Binding a helix-and-loop surface of an Rrf2 family regulator

The surface covered by the binder is a patch of helices and loops near the N-terminus of an Rrf2 family transcriptional regulator from Actinomycetes, where a proline and several aromatic rings lie among charged side chains. The binder is a helical minibinder of 88 residues. Every structure and every shift in binding described here comes from computation, and none has been checked by experiment.

Target sequence: MYISAKADYATRALLELARHPDRPLTCEAVASSQEIPFRFLKSVVNELRKAGLVRSQRGCEGGYWLGRAAADITLLDVVRAVDGDLITLRGAPLAGLDYPGPAAGLPDVWRRIEADTAAVLAGVDLASLLPAPAVGRGAA

Starting binder sequence: SSEEAQDEKDRKNMKALIRLLKDQIRNGGIMAPSEFAVIERELLWLEKIVKETNASEENKALSKQLRVLFNQLKVAFEAHQREIAAAQ

Predicted structure:
């Protein structure tokens, strides 16, 4: 299984936004913090905006913030927003896969693996990934 | 100065792109054509900046390193695309 650069960067960008839910961040700030190429991140954020995971001010170079609460965004939402299909076989989706003869049972195994993977990702929201508030010396 | 601040921002961006290129080469160039296109556009933009501004010697060197890595990635990417086409 392969985790794409888009999915990795998208998740890290959303976590940066989730840390500051009321304060918008620019793509430049996120790219700097997460060491992501700036224009690549802009493209990724645009995909997230189209999927409703990010909001921006109209027609400006302003900031971005989460499109909905961090607890309501799962890793599955993120992966699907930027990659679509979770698992493909030689570039094709698993849904229409059919094999003849003794291989006829194999497609259902692949589809079950995809379903189980989706269930794991759906079980993880962005809020659960955020570090707990610091306790002790850093708080002063 | 404003020029030094911009040069540092460009350096950070170039270093991030170097990391991405190395990662994608390690992954055998397996990526969507749209992702490859965005990476190519980022490189072209950075090369233009270095050529048209008073870029530091470090940024000029990073730009050359980026081109070498991108050419390696392109070879791997195109090979993977041929594999996908042959399978269909």
């Amino acid at each position: 299984m392969y985790i794409s650069a888009k999915a990795d960067y998208a998740t890290r960008a959303l976590l940066e936004l989730a840390r500051h839910p009321d304060r918008p961040l620019t793509c430049e700030a996120v790219a700097s913090s997460q060491e992501i190429p700036f224009r690549f991140l802009k493209s990724v954020v645009n995909e997230l905006r189209k999927a409703g995971l990010v909001r921006s001010q109209r027609g400006c170079e302003g900031g971005y913030w989460l499109g909905r609460a961090a607890a309501d965004i799962t890793l599955l939402d993120v992966v699907r927003a930027v990659d679509g299909d979770l698992i493909t076989l030689r570039g094709a989706p698993l849904a229409g896969l059919d094999y003849p003869g003794p291989a006829a049972g194999l497609p259902d195994v692949w589809r079950r693996i995809e379903a189980d993977t989706a269930a794991v990702l759906a079980g993880v929201d962005l809020a659960s990934l955020l570090p707990a508030p610091a306790v002790g010396r850093g708080a002063a | 100065s404003s020029e030094e601040a911009q040069d540092e921002k460009d350096r950070k961006n170039m270093k991030a792109l170097i990391r991405l290129l190395k990662d994608q080469i390690r992954n055998g160039g397996i990526m969507a054509p749209s992702e490859f296109a965005v990476i190519e556009r980022e490189l072209l933009w950075l090369e233009k900046i270095v050529k048209e501004t008073n870029a530091s010697e470090e940024n000029k060197a990073l730009s050359k390193q980026l081109r070498v890595l991108f050419n390696q990635l392109k070879v791997a990417f195109e090979a993977h695309q041929r594999e996908i086409a042959a399978a269909q």

At the start, the binder's first helix lies across the target loop containing Glu35, Ile36 and Pro37, while its second helix faces target Lys6, Arg39, Phe40 and Ser43. Each step makes one substitution in the baseline, the best-ranked design up to that point.

Against the starting baseline, the Glu35Thr variant wins on predicted affinity. The binder's glutamate, in the second helix, rests against target Lys6, whereas threonine meets target Phe40. A compact side chain with a methyl group plausibly suits the space beside this ring better than a long, charged one. Thr35 is carried forward.

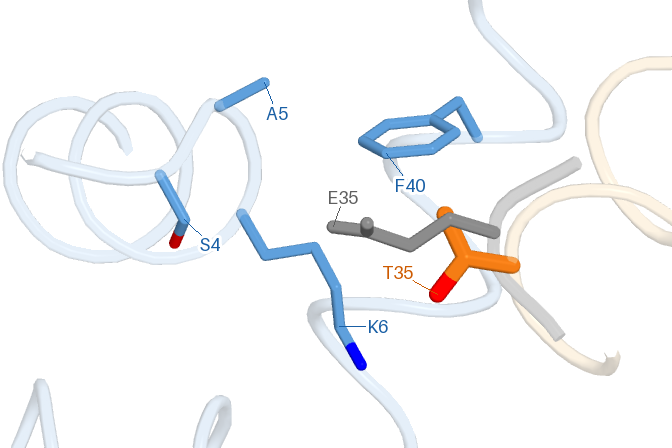
Glu35Thr is shown with the old side chain in gray, the new one in orange, and target Ser4, Ala5, Lys6 and Phe40 in blue. Each close-up shows one of several predicted models, with close polar atoms joined by dashes; the text follows the consensus of the predictions, so the two can differ.

Val38Ser is predicted to make a worse binder and is set aside. In the second helix, valine covers target Phe40 and Ser43, while serine reaches only Phe40. Binder Ser34 gains a hydrogen bond to target Lys6, and binder Lys12 loses one to target Ser32. The likely cost is the smaller packing surface at position 38.

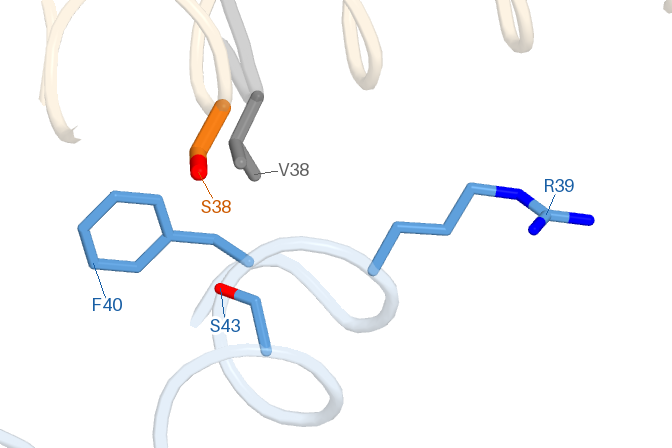
Val38Ser is shown beside target Arg39, Phe40 and Ser43.

The next step is Ala16Phe, and computed affinity falls sharply. Alanine, in the first helix, fits against target Glu35, Ile36 and Pro37. With phenylalanine the complex cannot be modelled reliably, so its contacts are unknown, but a ring probably has no room where helix and loop approach so closely. Ala16 stays.

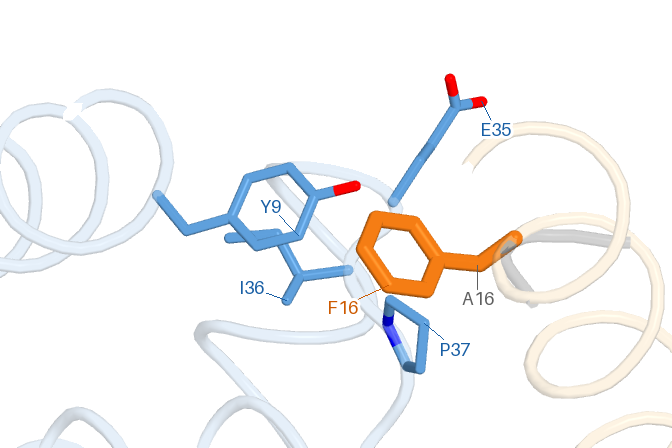
Ala16Phe is laid onto the earlier design's pose, with target Tyr9, Glu35, Ile36 and Pro37.

Gln24Glu is expected to strengthen binding. The glutamine, further along the first helix, only grazes target Tyr2 and Ala5, while glutamate forms a hydrogen bond to Tyr2. The side chains are nearly the same shape, which suggests that the benefit comes from the carboxylate being a stronger acceptor. Glu24 joins the baseline.

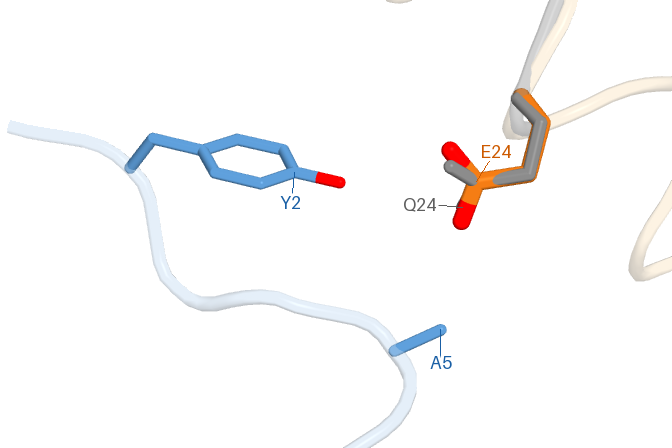
Gln24Glu appears with target Tyr2 and Ala5.

Ile84Val is classed as about neutral for predicted affinity, and the baseline stands. Isoleucine, in the third helix, brushes target Arg90, and valine makes no lasting contact. The salt bridge from binder Arg19 to target Glu35 also disappears, so neither interaction seems to contribute much.

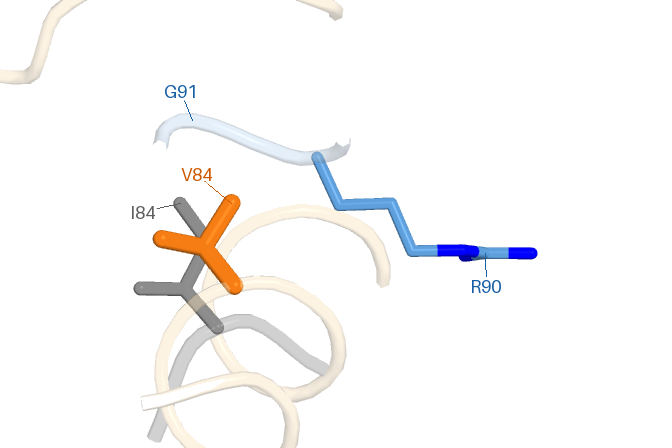
Ile84Val is drawn with target Arg90 and Gly91.

Leu17Met destabilizes the modelled complex and is not kept. Both side chains reach from the first helix to target Pro37, and in the variant binder Thr35 also touches target Lys6. The contacts offer no clear explanation, although branched leucine may fit the proline ring more snugly than flexible methionine.

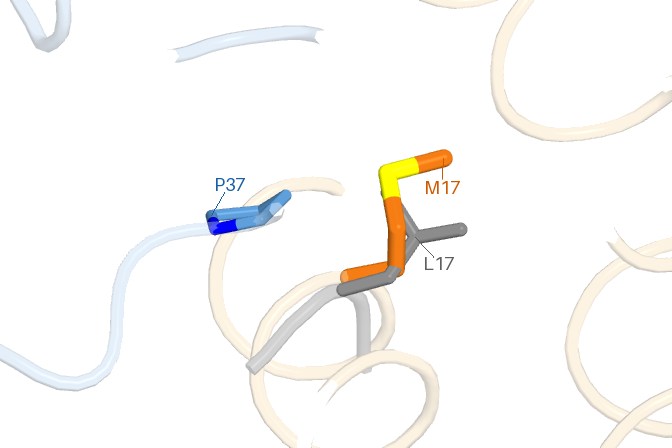
Leu17Met is shown next to target Pro37.

Against the baseline, the Ala16Met variant loses heavily on predicted affinity and is dropped. Alanine sits against target Ile36 and Pro37, and the methionine variant yields no dependable binding geometry. Since a flexible chain fares as poorly as the rigid phenylalanine ring, volume is the probable obstacle.

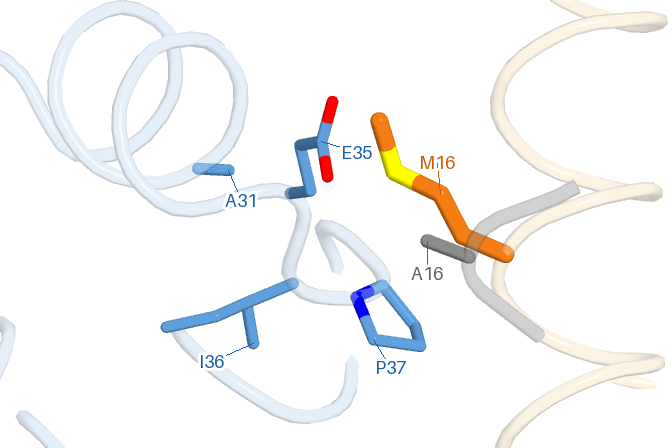
Ala16Met appears with target Ala31, Glu35, Ile36 and Pro37.

Arg19Lys makes for an essentially unchanged binder in the prediction. Arginine, in the first helix, forms a salt bridge with target Glu35, while lysine keeps the charge but finds no stable partner. An ion pair exposed to water often yields little net energy, which may be the case here. The baseline retains arginine.

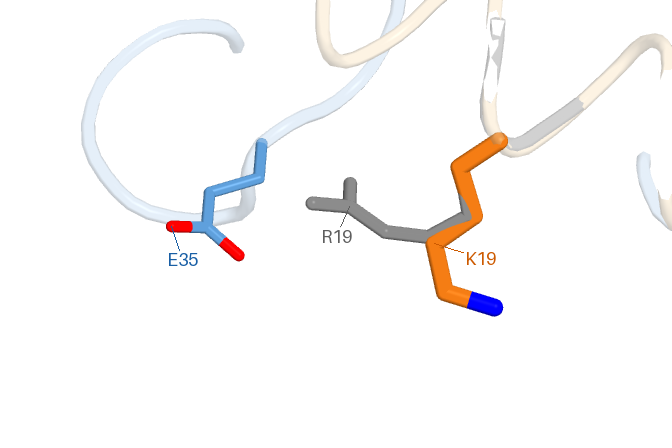
Arg19Lys is shown with target Glu35.

With Glu24Tyr, computed affinity for the target worsens. Tyrosine leans on target Ala5 in place of glutamate's hydrogen bond to target Tyr2. Hydrogen bonds from binder Asn27 to that same Tyr2 and from binder Lys12 to target Ser32 are lost too. The new packing apparently cannot repay these polar contacts, and Glu24 remains.

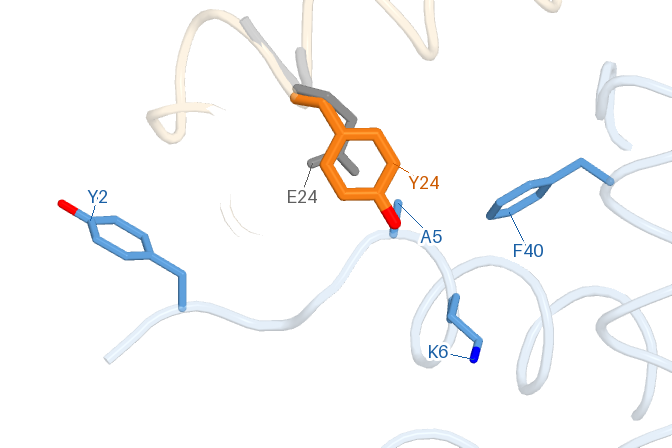
Glu24Tyr is drawn with target Tyr2, Ala5, Lys6 and Phe40.

The expectation for Arg41Asp is stronger binding. Arginine, in the second helix, has no persistent contact with the target, whereas aspartate forms a salt bridge with target Arg39. Reversing the charge probably replaces a repulsion with an attraction. Binder Glu83 also gains a salt bridge to target Arg90. Asp41 is carried forward alongside Glu24 and Thr35.

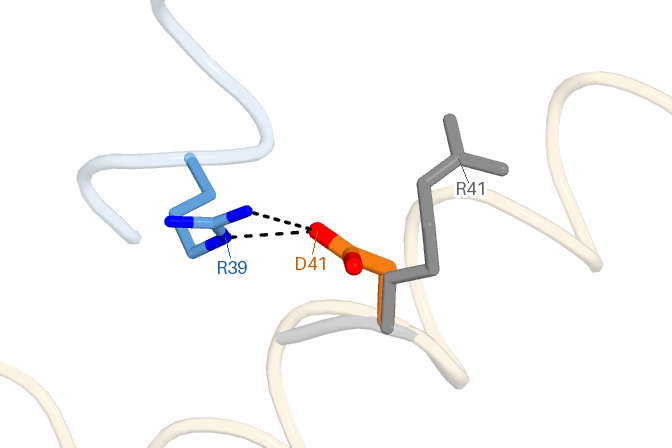
Arg41Asp is shown beside target Arg39.

Trp45Glu rates as roughly affinity-neutral in the calculation and is not adopted. Tryptophan, a turn further along the second helix, lies against target Arg39, and glutamate does the same without forming a salt bridge. The large ring seems dispensable, and simply placing another acid nearby brings no evident gain.

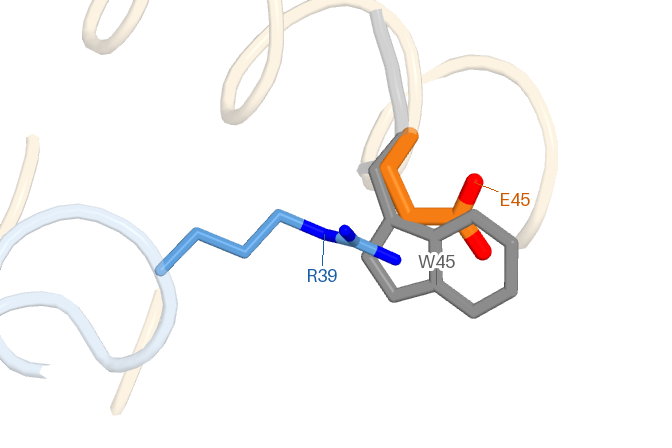
Trp45Glu appears with target Arg39.

Thr35Ile strongly destabilizes the predicted complex, so threonine stays. Isoleucine keeps threonine's contact with target Phe40 and adds one with target Lys6, while the bridge from binder Glu83 to target Arg90 is lost. Both glutamate and isoleucine reach Lys6 from this position and rank below threonine, suggesting that the site has room only for a small side chain.

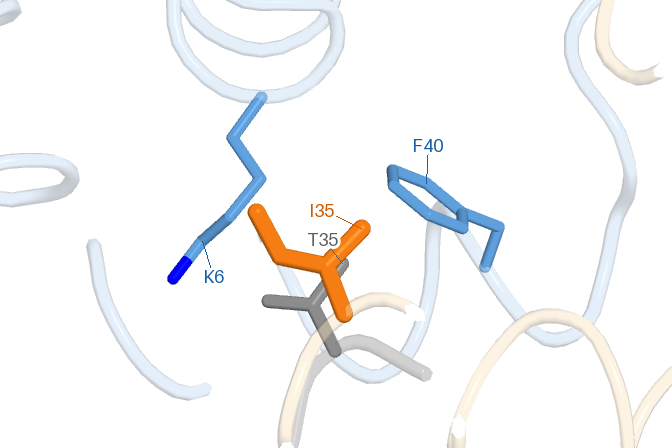
Thr35Ile is drawn with target Lys6 and Phe40.

Compared with the baseline, Ala16Glu loses by a wide margin on computed affinity and is discarded. Alanine's fit against target Ile36 and Pro37 gives way to a complex too uncertain to interpret. Burying a charge may add a penalty, but aromatic, flexible and acidic replacements all share greater size, which is the simplest explanation.

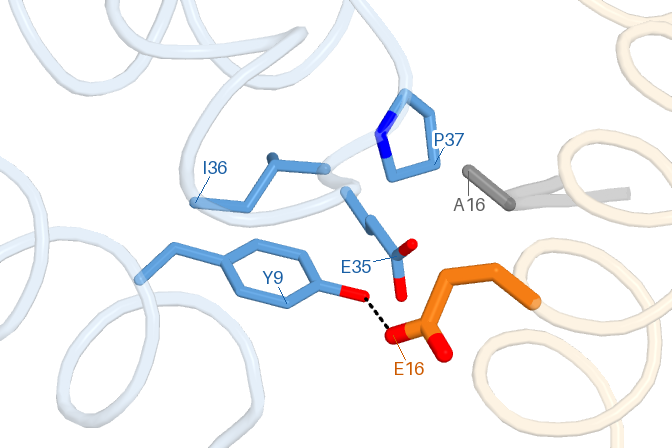
Ala16Glu is shown with target Tyr9, Glu35, Ile36 and Pro37.

Val38Gln gives a binder of about the same predicted strength, and valine is retained. Glutamine preserves the packing against target Phe40 and Ser43 and adds hydrogen bonds to target Lys6 and Glu47, while binder Glu83 parts from target Arg90. The new bonds may only just repay the cost of ordering a flexible amide and stripping away its water.

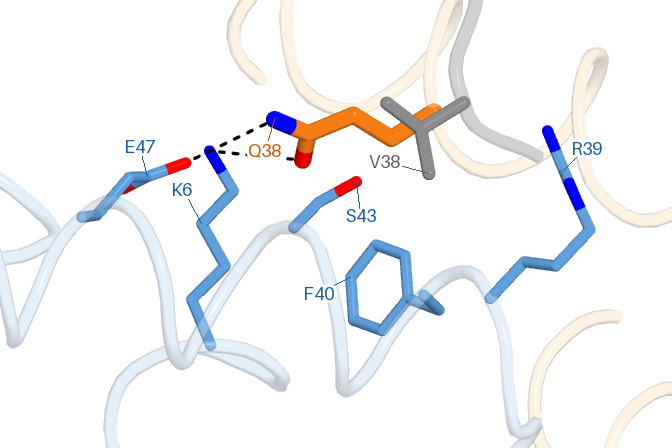
Val38Gln appears with target Lys6, Arg39, Phe40, Ser43 and Glu47.

The following step is Leu20Val, and modelled affinity drops steeply. Leucine extends from the first helix to target Tyr9, Pro37 and Phe40, but the shorter valine misses Phe40. Binder Ile39 also loses touch with that ring, and binder Lys12 loses its hydrogen bonding to target Ser32. Leucine's reach appears to hold the hydrophobic center together, and it stays.

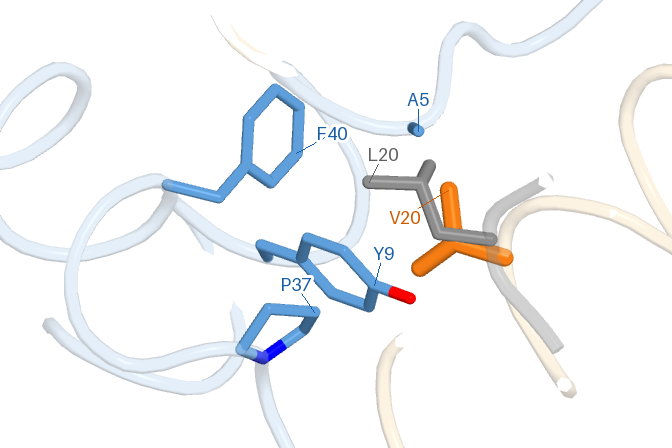
Leu20Val is drawn with target Ala5, Tyr9, Pro37 and Phe40.

Lys12His is expected to leave binding much as it is. Lysine, in the first helix, rests on target Ser32 and hydrogen-bonds to its side chain and backbone, whereas histidine holds no regular contact. The loss of these bonds in earlier steps is therefore unlikely to explain those outcomes by itself. The baseline keeps lysine.

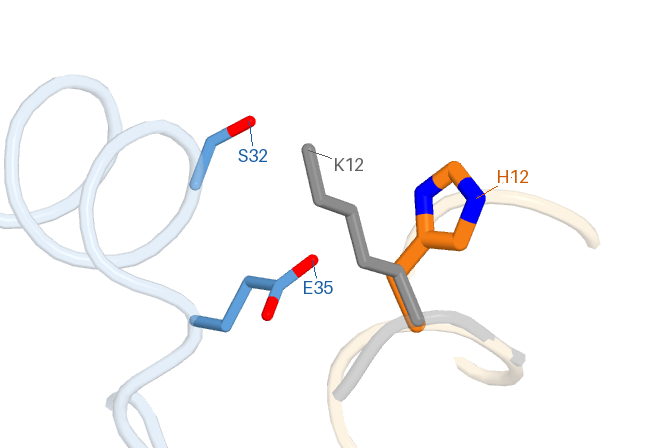
Lys12His is shown beside target Ser32 and Glu35.

Trp45Val is classed as near neutral for computed affinity, leaving the baseline in place. Valine, like tryptophan, touches target Arg39, so this position seems to accept very different side chains. The bridge from binder Glu83 to target Arg90 is absent, again without apparent cost.

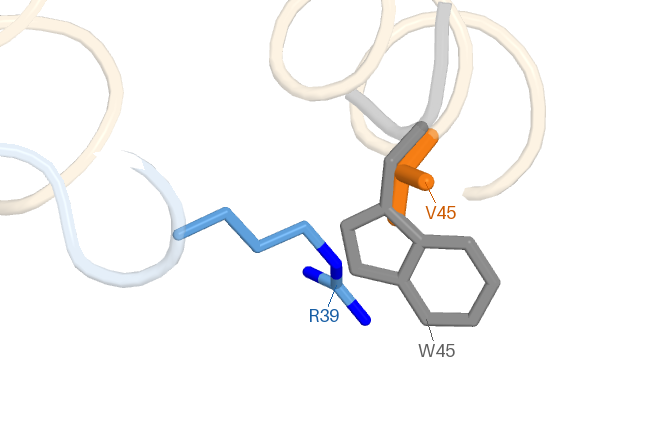
Trp45Val is drawn next to target Arg39.

Val38Leu leaves the modelled complex about as stable as before and is not carried forward. Leucine covers target Phe40 and Ser43 as valine does. Binder Ser34 gains a hydrogen bond to target Lys6, while binder Leu20 slips off target Pro37. Valine, glutamine and leucine all span Phe40 and Ser43 where serine does not, so sufficient coverage seems to be the requirement.

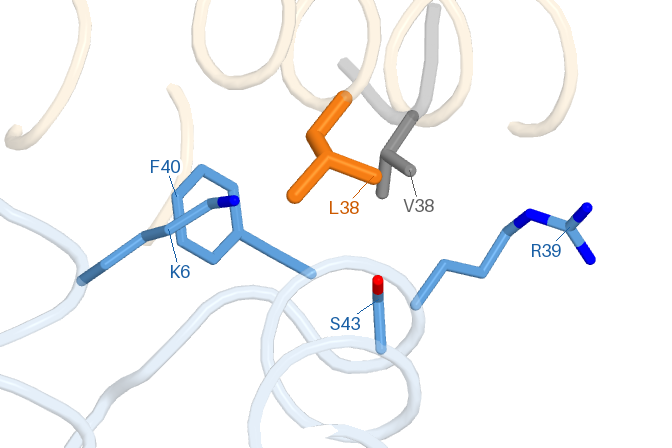
Val38Leu appears with target Lys6, Arg39, Phe40 and Ser43.

Against the baseline, the Asn13Val variant loses on predicted affinity, and asparagine stays. From the first helix, asparagine hydrogen-bonds to the backbone of target Phe38. Valine's side chain cannot do so and only skims target Pro37 and Phe38. The links from binder Lys12 to target Ser32 and from binder Glu83 to target Arg90 also vanish, but both are dispensable in other variants, which points to the Phe38 bond as the loss that matters.

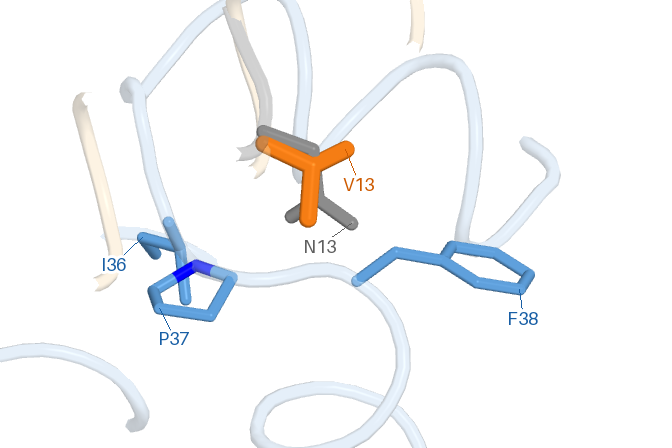
Asn13Val is shown with target Ile36, Pro37 and Phe38.

The best design of the series is Gln24Glu + Glu35Thr + Arg41Asp. It ranks far above the start in predicted binding, and its interface is modelled with confidence.

Final binder sequence: SSEEAQDEKDRKNMKALIRLLKDEIRNGGIMAPSTFAVIEDELLWLEKIVKETNASEENKALSKQLRVLFNQLKVAFEAHQREIAAAQ

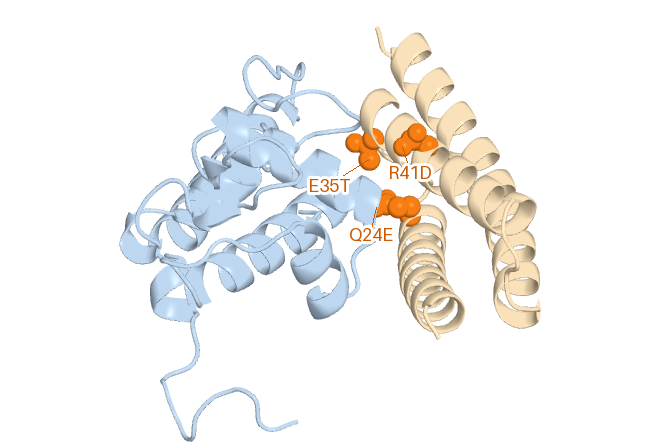
The whole final complex is shown with the target in pale blue, the binder in pale orange, and the side chains that differ from the start as orange spheres.

The predictions favor a binder that fits closely around target Pro37 and Phe40. On the binder's first helix, this means a very small residue, alanine, at position 16, leucine in preference to methionine at 17, and the full reach of leucine at 20. On the second helix, it means compact threonine at 35, a side chain at 38 large enough to cover target Phe40 and Ser43, and Ile39 against the same ring.

Around that center, the favored polar residues on the binder are asparagine at 13 for the backbone of target Phe38, aspartate at 41 for target Arg39, and glutamate at 24 near target Tyr2, although in the final model it is binder Asn27 that holds the hydrogen bond to Tyr2. Binder Glu42 bonds to the target backbone from Phe38 to Phe40, but like binder Asn27 and Ile39 it is never varied, so its importance rests on contacts alone. Binder positions 12, 19, 45 and 84 tolerate the substitutions tried.

The predictions weigh most heavily against enlarging binder position 16, placing isoleucine at 35 or shortening 20. They also disfavor valine at 13, tyrosine at 24, serine at 38 and arginine at 41. On this surface, side chains of the appropriate size at the center appear to count for more than extra contacts at the edge.